# Antibody changes against a DUF6538 domain-containing protein

The surface this antibody Fv covers has two characters: strands and loops rich in lysine and arginine, and beside them a largely hydrophobic patch built mostly from helices. It belongs to a DUF6538 domain-containing protein from Vibrionaceae.

Target: MKYLSLTAKGIWHFRFQVPSRFQHLFKNRKEIKRSLRTSDLNNAKVGALSLELEIRKIMSEGLPTFEALLRN

Starting design: VH: QVQLVQSGAEVKKPGASVKLSCKASGFTFDDYYFSWVRQAPGQGLEWMGEIDPDVDDTNYAQKFQGRVTITADTSTSTAYMELSSLRSEDTAVYYCAREYNPPGTLLFILSLGGFDSWGQGTLVTVSS VL: DIQMTQSPSSLSASVGDKVTITCHASQGIYGALAWYQQKPGKAPKPLIYAASNLQSGVPSRFSGGGSGADYTLTISSLQPEDFATYYCQQLSNLPYTFGQGTKVEIK

Here is the predicted structure of the unmutated complex.
């Protein structure tokens, strides 16, 4: 399943490998990781899609304003 | 209120290790990143590394890679920093700090919010 | 690593003076800059985040500005409680480096 990883405790995590040409937008991090705080695969899929969309918007449009980040 | 309370001062000999603690209260511990920052006497601030307790992920400054280990215990809302192979140059005040990345935002991706809460500092003295 | 250089390293000023401290990054940092105030024996106190946003409880005489690689902290009218050392920090790239500090002393 794309960008999803199941932990030993049964909680879904989001993992996104940042393409090297965009890593400078993400603190030179190679990977973005976040717990989705759910064991339900369907809820995990929705959470992962939301995070992927925001990351791809940053790669496409550049860094958002600080205020735009707070609106999420 | 948001509070970070650090363990007490330590006196160590060269070659020893030290493990410091930083207990958080007043917020959900695993929603935020935590950093360790040190300050030698009369010197500036030096970032050592960070942990994201949400996914147990760490990043270290290259200078400390191999000597520093940062951990977190979400059950006790406590971050730890262990520094090994101590030298006299490691004599400093060590601070923990919370990175501002509140829940319900994407700040955790970009961390533009700075370090908004600091512990009181822990003096580590390394001498023969 | 991004090097952060503050200017001046120290200054002497009187109560009521306007004080400007600059912070130069070795590359653009996209406004990911914070300012801290530190008094002897105390932890740093956050002042400004994201270059220009005032932390809660910080007096309005403090302001931040700048973009790209060059940033400023301004104290519009220096007060007795403002004599301290000030640090900038970049949060654009790991490791999150600090400037060397600017000591503001009473004249």
């Amino acid at each position: 399943m794309k960008y999803l990883s199941l932990t030993a405790k049964g909680i879904w995590h989001f993992r996104f490998q940042v393409p090297s040409r965009f890593q400078h937008l993400f603190k030179n991090r190679k990977e973005i990781k976040r717990s989705l705080r759910t064991s339900d695969l369907n809820n995990a899929k929705v959470g992962a899609l939301s995070l992927e969309l925001e990351i791809r918007k940053i790669m496409s449009e550049g860094l958002p304003t600080f205020e735009a980040l707070l609106r999420n | 209120q948001v509070q970070l309370v650090q363990s007490g001062a330590e006196v160590k000999k060269p070659g020893a290790s030290v493990k410091l603690s930083c207990k958080a209260s007043g917020f959900t511990f695993d929603d935020y990143y935590f950093s360790w920052v040190r300050q030698a006497p009369g010197q500036g601030l030096e970032w050592m590394g960070e942990i994201d307790p949400d996914v147990d992920d760490t990043n270290y400054a290259q200078k400390f890679q191999g000597r520093v280990t940062i951990t977190a215990d979400t059950s006790t809302s406590t971050a730890y920093m262990e520094l090994s192979s101590l030298r006299s140059e490691d004599t400093a005040v060590y601070y923990c700090a919370r990175e501002y990345n509140p829940p319900g935002t994407l700040l955790f991706i970009l961390s533009l919010g700075g370090f908004d809460s600091w512990g009181q500092g822990t003096l580590v003295t390394v001498s023969s | 690593d991004i090097q952060m250089t503050q200017s001046p390293s120290s200054l002497s000023a009187s109560v009521g003076d306007k004080v400007t401290i600059t912070c130069h990054a070795s590359q653009g940092i996209y406004g990911a800059l914070a300012w801290y105030q530190q008094k002897p024996g105390k932890a740093p106190k956050p002042l400004i985040y994201a270059a220009s946003n005032l932390q809660s409880g910080v007096p309005s005489r403090f302001s931040g500005g700048g973009s790209g690689a060059d940033y400023t902290l301004t104290i519009s009218s220096l007060q007795p409680e403002d004599f301290a050392t000030y640090y900038c920090q970049q949060l654009s790239n790991l490791p999150y480096t600090f400037g060397q500090g600017t000591k503001v002393e009473i004249k």

Every structure and outcome here comes from a computer model of the interface, and none from an experiment. Numbering runs sequentially along each chain, without an antibody numbering scheme. Binder residues are marked heavy or light; unmarked ones are the target's.

Initially, acidic residues in heavy CDR-H1 and CDR-H2 pair with R29, K33, R34 and R37. The long CDR-H3 lays hydrophobic side chains against F26, L51, F66 and L69, while light CDR-L3 meets K27.

## Heavy L to Y at position 112, light L to A at position 94

With these two changes, the binder's predicted hold on the target tightens, and both are carried forward. Heavy 112, in CDR-H3, trades contact with F66 for L69, a neighbor that suits an aromatic ring. Light 94, in CDR-L3, loses its backbone hydrogen bond to K27. The binder also shifts: heavy D30 and D31 leave R37 for K33 and H13. Neither change can be credited alone.

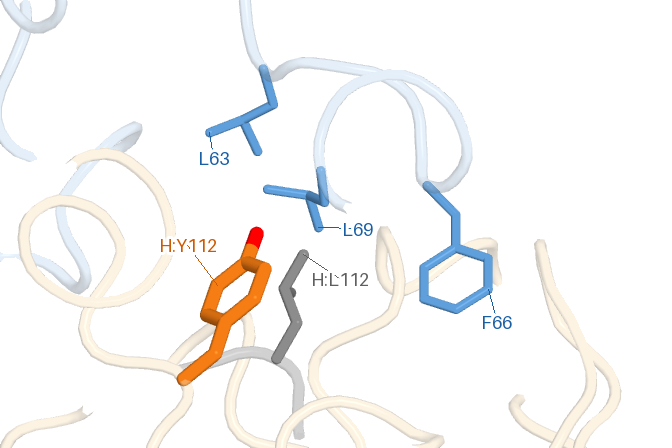
Heavy L to Y at position 112 near target L63, F66 and L69, with the old side chain gray, the new one orange and target residues blue. These views use one predicted model apiece and draw its polar contacts as dashes; the text goes by what most predictions agree on, which may be fewer bonds.

## Heavy D to L at position 52 and G to A at position 104, light N to K at position 93

Placed in the best design so far, this trio seems strongly unfavorable to predicted binding. Heavy D52, in CDR-H2, forms a salt bridge with K33 despite lying near acidic E31; leucine only grazes K33 and R34. Heavy A104 finds no lasting partner, light K93 rests against N28, and the binder moves. Losing an acid and adding a base plausibly suits this positive surface poorly.

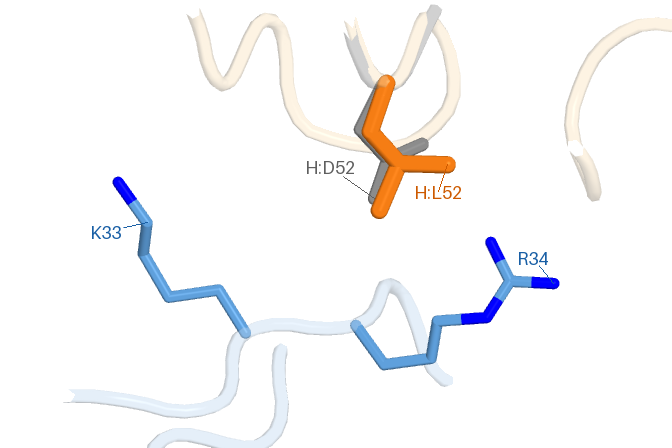
Heavy D to L at position 52 near target K33 and R34, with the old binder overlaid on the new pose.

## Heavy Y to L at position 33, D to S at position 57 and G to A at position 104

Evaluated together, these changes hurt predicted binding. Heavy Y33, in CDR-H1, lies against R29 and hydrogen-bonds to the E31 backbone, while heavy D57, in CDR-H2, pairs with K30. Neither replacement keeps a steady contact. In the shifted pose, heavy A104 gains a backbone hydrogen bond to S35, apparently too little compensation.

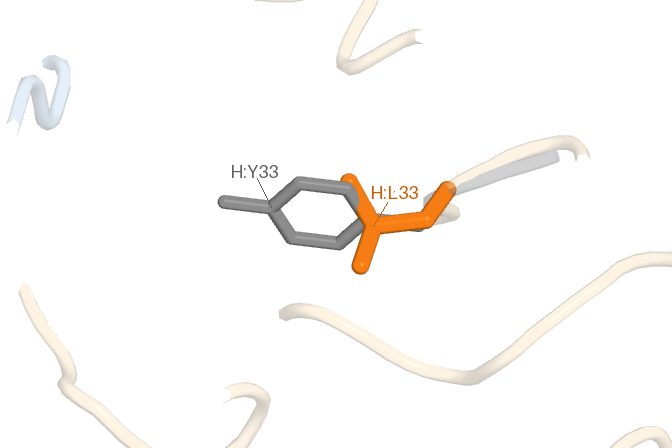
Heavy Y to L at position 33, with the old binder overlaid on the new pose and no target residue close enough to draw.

## Heavy D to Y at position 30 and I to V at position 109

Introducing this pair decreases the computed affinity. Heavy 30 exchanges a backbone hydrogen bond to K33 for packing against R37. In CDR-H3, heavy I109 nestles among F26, L51, E54 and I55, whereas the shorter valine touches F26 and R29 as the binder shifts. Either change could be responsible.

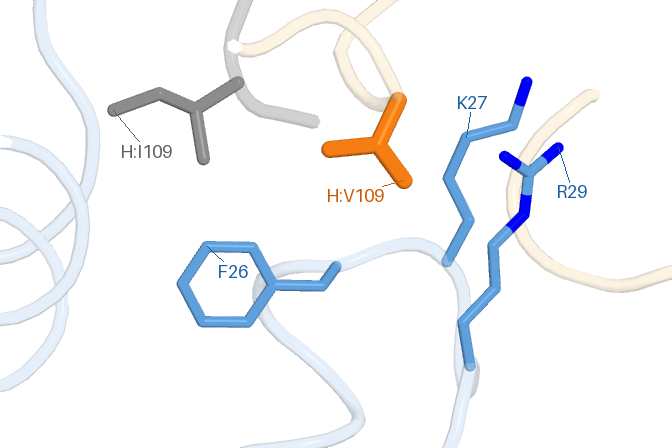
Heavy I to V at position 109 near target F26, K27 and R29, with the old binder overlaid on the new pose.

## Heavy D to Q at position 31 and D to G at position 54

The modelled effect of these changes on binding is detrimental. Heavy 31 gives up its hydrogen bond to H13 and reaches R34 and R37 in a new pose. Glycine at heavy 54 makes a backbone hydrogen bond to H13 but cannot keep the salt bridge to R15. Removing two acids probably weakens the match to the basic strands.

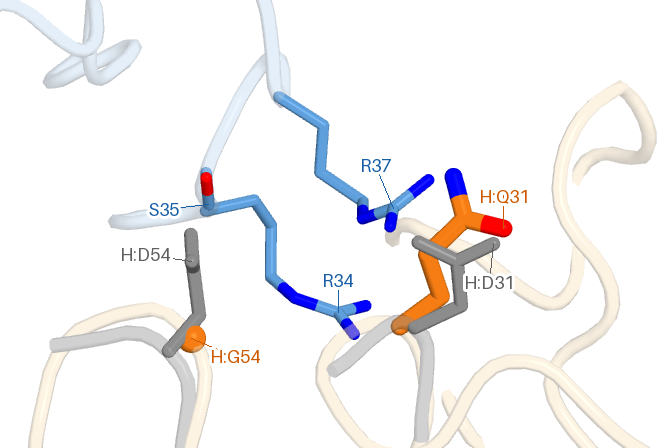
Heavy D to Q at position 31 and D to G at position 54 near target R34, S35 and R37, with the old binder overlaid on the new pose.

## Light Y to R at position 96

With arginine here, the predicted affinity falls sharply. Light Y96, in CDR-L3, packs against K27, and an aromatic ring is a good companion for lysine. Arginine still touches K27 but puts one positive charge beside another. Repulsion may explain why the binder shifts and heavy D30 and D31 return to R37.

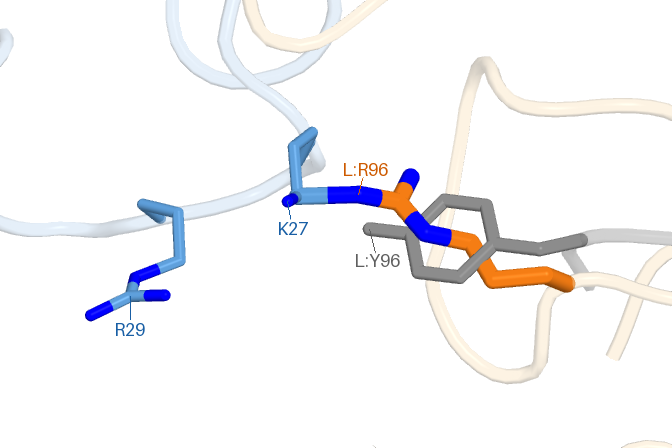
Light Y to R at position 96 near target K27 and R29.

## Heavy G to N at position 104

With asparagine in this CDR-H3 position, the modelled hold tightens greatly, and the mutant becomes the best design so far. Glycine has no steady partner and asparagine only brushes N72, so direct contact explains little. Nearby, the backbones of heavy P102 and P103 gain hydrogen bonds to R34, and that of light L91 gains one to K27, although heavy E99 loses its salt bridge to K27. Asparagine, less flexible than glycine, may settle the loop into a useful shape.

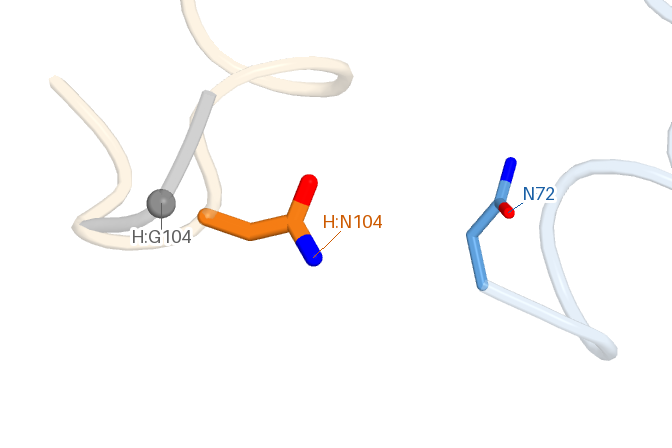
Heavy G to N at position 104 near target N72.

## Heavy E to G at position 50

In the best design so far, this change appears highly unfavorable to computed binding. Heavy E50, in CDR-H2, forms a salt bridge with R29, which glycine cannot replace. Heavy Y33 also loses R29, and the binder moves. The glutamate likely anchors this arginine for the surrounding contacts.

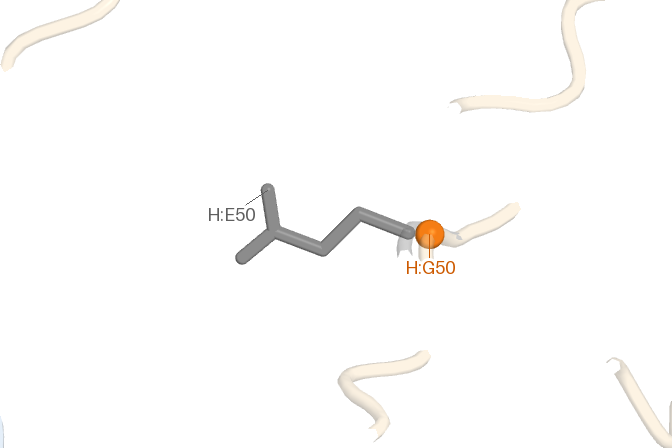
Heavy E to G at position 50, with the old binder overlaid on the new pose and no target residue close enough to draw.

## Heavy S to E at position 111

On evaluation, glutamate here badly hurts predicted binding. Heavy S111, in CDR-H3, hydrogen-bonds to R29 and, through its backbone, to K27. Glutamate keeps the backbone bond and forms a salt bridge with R29, which looks attractive. However, heavy P102 loses its bond to R34, light L91 its bond to K27, and heavy L110 its contact with L69. The larger, charged side chain may disturb the loop's fit.

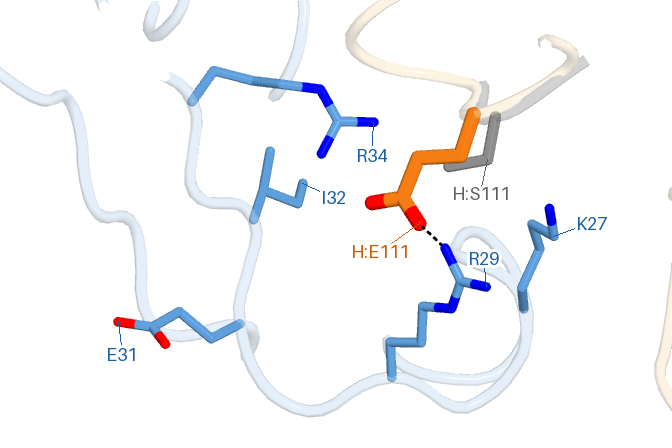
Heavy S to E at position 111 near target K27, R29, E31, I32 and R34.

## Heavy N to R at position 59

Introducing arginine leaves the predicted affinity about the same, and the change is not kept. Heavy N59, in CDR-H2, only skims K27, N28 and R29. Arginine hydrogen-bonds to the N28 backbone and packs against R29, but brings like charges together, and heavy D57 loses its salt bridge to K30. Gains and losses seem to cancel.

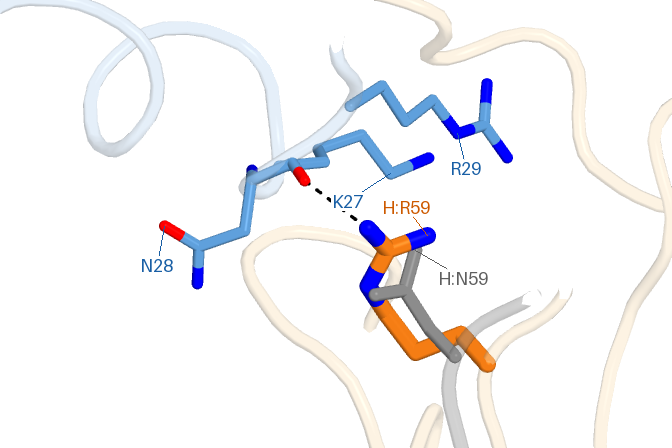
Heavy N to R at position 59 near target K27, N28 and R29.

## Heavy I to S at position 109

The computed effect of this change on binding is severely detrimental. Isoleucine's packing against F26, L51, E54 and I55 disappears, leaving serine in faint contact with K27. The binder shifts, and heavy D52 loses K33. A small polar side chain is presumably a poor filler for this mostly hydrophobic site.

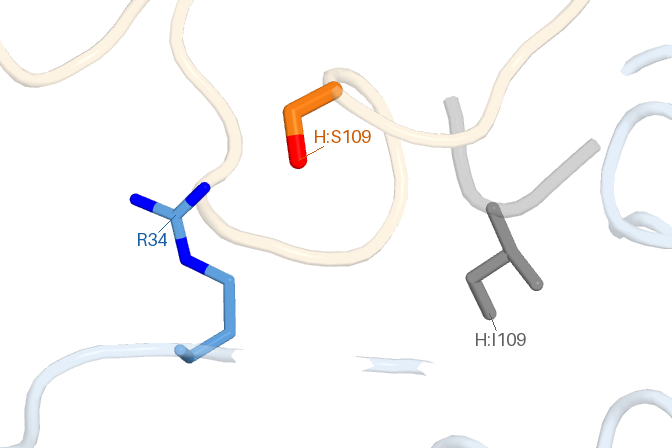
Heavy I to S at position 109 near target R34, with the old binder overlaid on the new pose.

## Heavy D to W at position 57, I to V at position 109 and L to Q at position 110

With these three changes, the expected affinity falls steeply. Tryptophan at heavy 57 abandons the K30 salt bridge to lie against K27 and R29, and heavy E50 loses R29 in the altered pose. Heavy V109 retains only F26. Glutamine at heavy 110 touches L63 in place of leucine's partners I58, P64 and L69. Both charge pairing and hydrophobic packing suffer, so no single cause stands out.

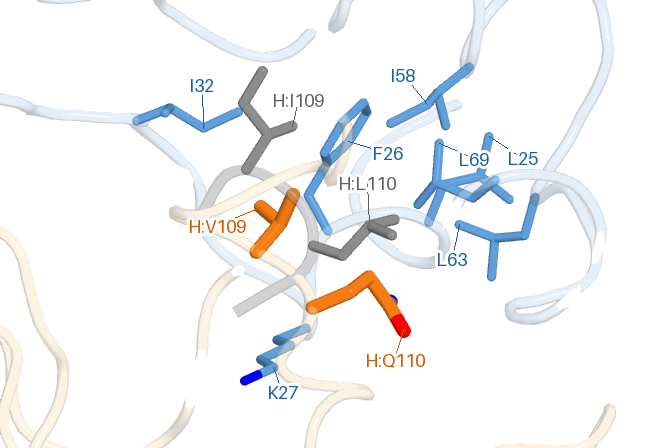
Heavy I to V at position 109 and L to Q at position 110 amid target residues including F26, I58, L63 and L69.

## Heavy F to P at position 108 and Y to A at position 112, light Y to A at position 96

With this combination, the predicted hold loosens greatly. Heavy F108, in CDR-H3, packs along K33 and R34; proline keeps R34 and adds a backbone bond to K27. Heavy A112 touches F66 instead of L69, light A96 loses K27, and the binder moves. Removing three aromatic rings probably sacrifices too much packing surface.

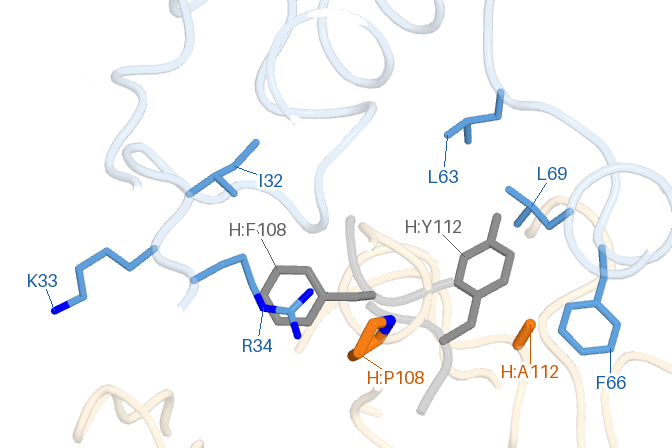
Heavy F to P at position 108 and Y to A at position 112 near target residues including K33, R34, F66 and L69.

## Heavy P to E at position 103, I to V at position 109 and S to G at position 111

Added to the best design so far, this set seems favorable to predicted binding, and all three changes are kept. Heavy E103 preserves the backbone bond to R34 and adds a salt bridge to R37. Heavy V109 packs on I55 alone, and heavy G111 keeps the backbone bond to K27 while releasing R29. Heavy T105 and L106 gain contact with E54, and heavy E99 recovers K27. The new charge pair may contribute, but it is never tested alone. Valine at heavy 109, also present in two weaker mutants, is evidently tolerable in this company.

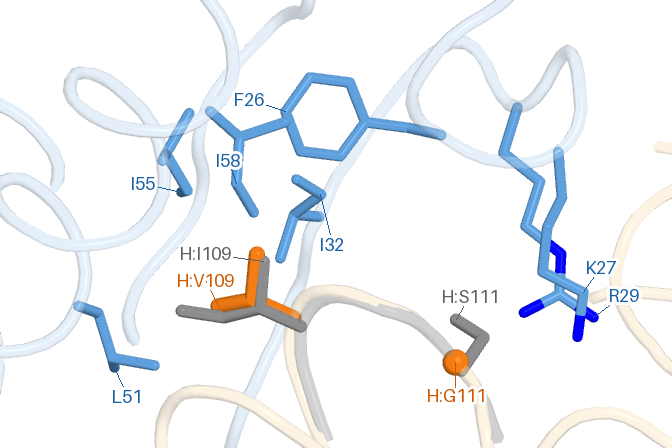
Heavy I to V at position 109 and S to G at position 111 near target residues including F26, K27, R29 and I55.

## Light S to D at position 92

Evaluation suggests that this change hurts modelled binding. Light S92, in CDR-L3, grazes K27; aspartate grazes K27 and L63 without forming a salt bridge. Elsewhere, heavy D54 loses its bridge to K33. These contacts do not clearly explain the decline.

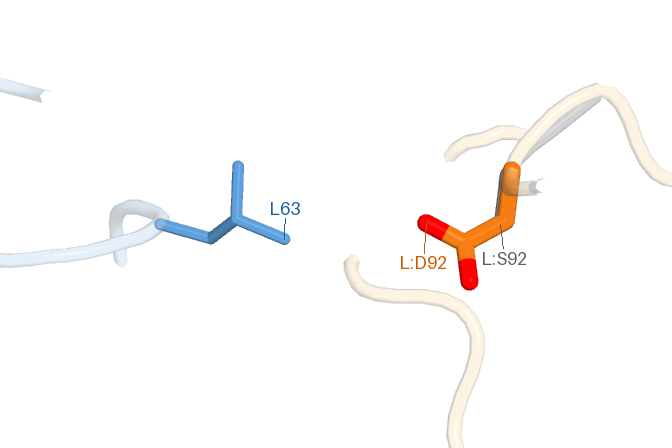
Light S to D at position 92 near target L63.

## The resulting design

The best design overall carries heavy E103, N104, V109, G111 and Y112, plus light A94. It is predicted to bind far better than the start, with a confidently modelled interface.

Final design: VH: QVQLVQSGAEVKKPGASVKLSCKASGFTFDDYYFSWVRQAPGQGLEWMGEIDPDVDDTNYAQKFQGRVTITADTSTSTAYMELSSLRSEDTAVYYCAREYNPENTLLFVLGYGGFDSWGQGTLVTVSS VL: DIQMTQSPSSLSASVGDKVTITCHASQGIYGALAWYQQKPGKAPKPLIYAASNLQSGVPSRFSGGGSGADYTLTISSLQPEDFATYYCQQLSNAPYTFGQGTKVEIK

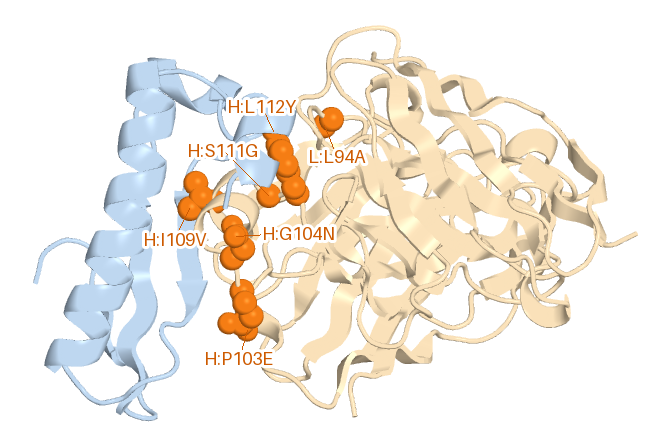
The whole final complex, with the target pale blue, the binder pale orange and side chains differing from the start as orange spheres.

## What this target wants from a binder

On the basic surface, the predictions favor acids with definite partners. Heavy E50 with R29 is the clearest case. Heavy D52, D54, D57 and E103 meet R15, K30, K33 and R37, though their evidence comes from combined changes. Aromatic rings suit the long basic side chains: light Y96 against K27, and probably heavy Y33 against R29 and heavy F108 along K33 and R34.

On the hydrophobic patch, the predictions favor a nonpolar CDR-H3, with isoleucine or valine at heavy 109 and, less directly tested, leucine at heavy 110 and tyrosine at heavy 112. They also favor asparagine over glycine at heavy 104, and a small residue at heavy 111.

They argue against stripping the acid from heavy 50, putting serine at heavy 109 or placing arginine at light 96. Nor does the target's positive charge justify acids everywhere: at heavy 111 and light 92, they weaken predicted binding.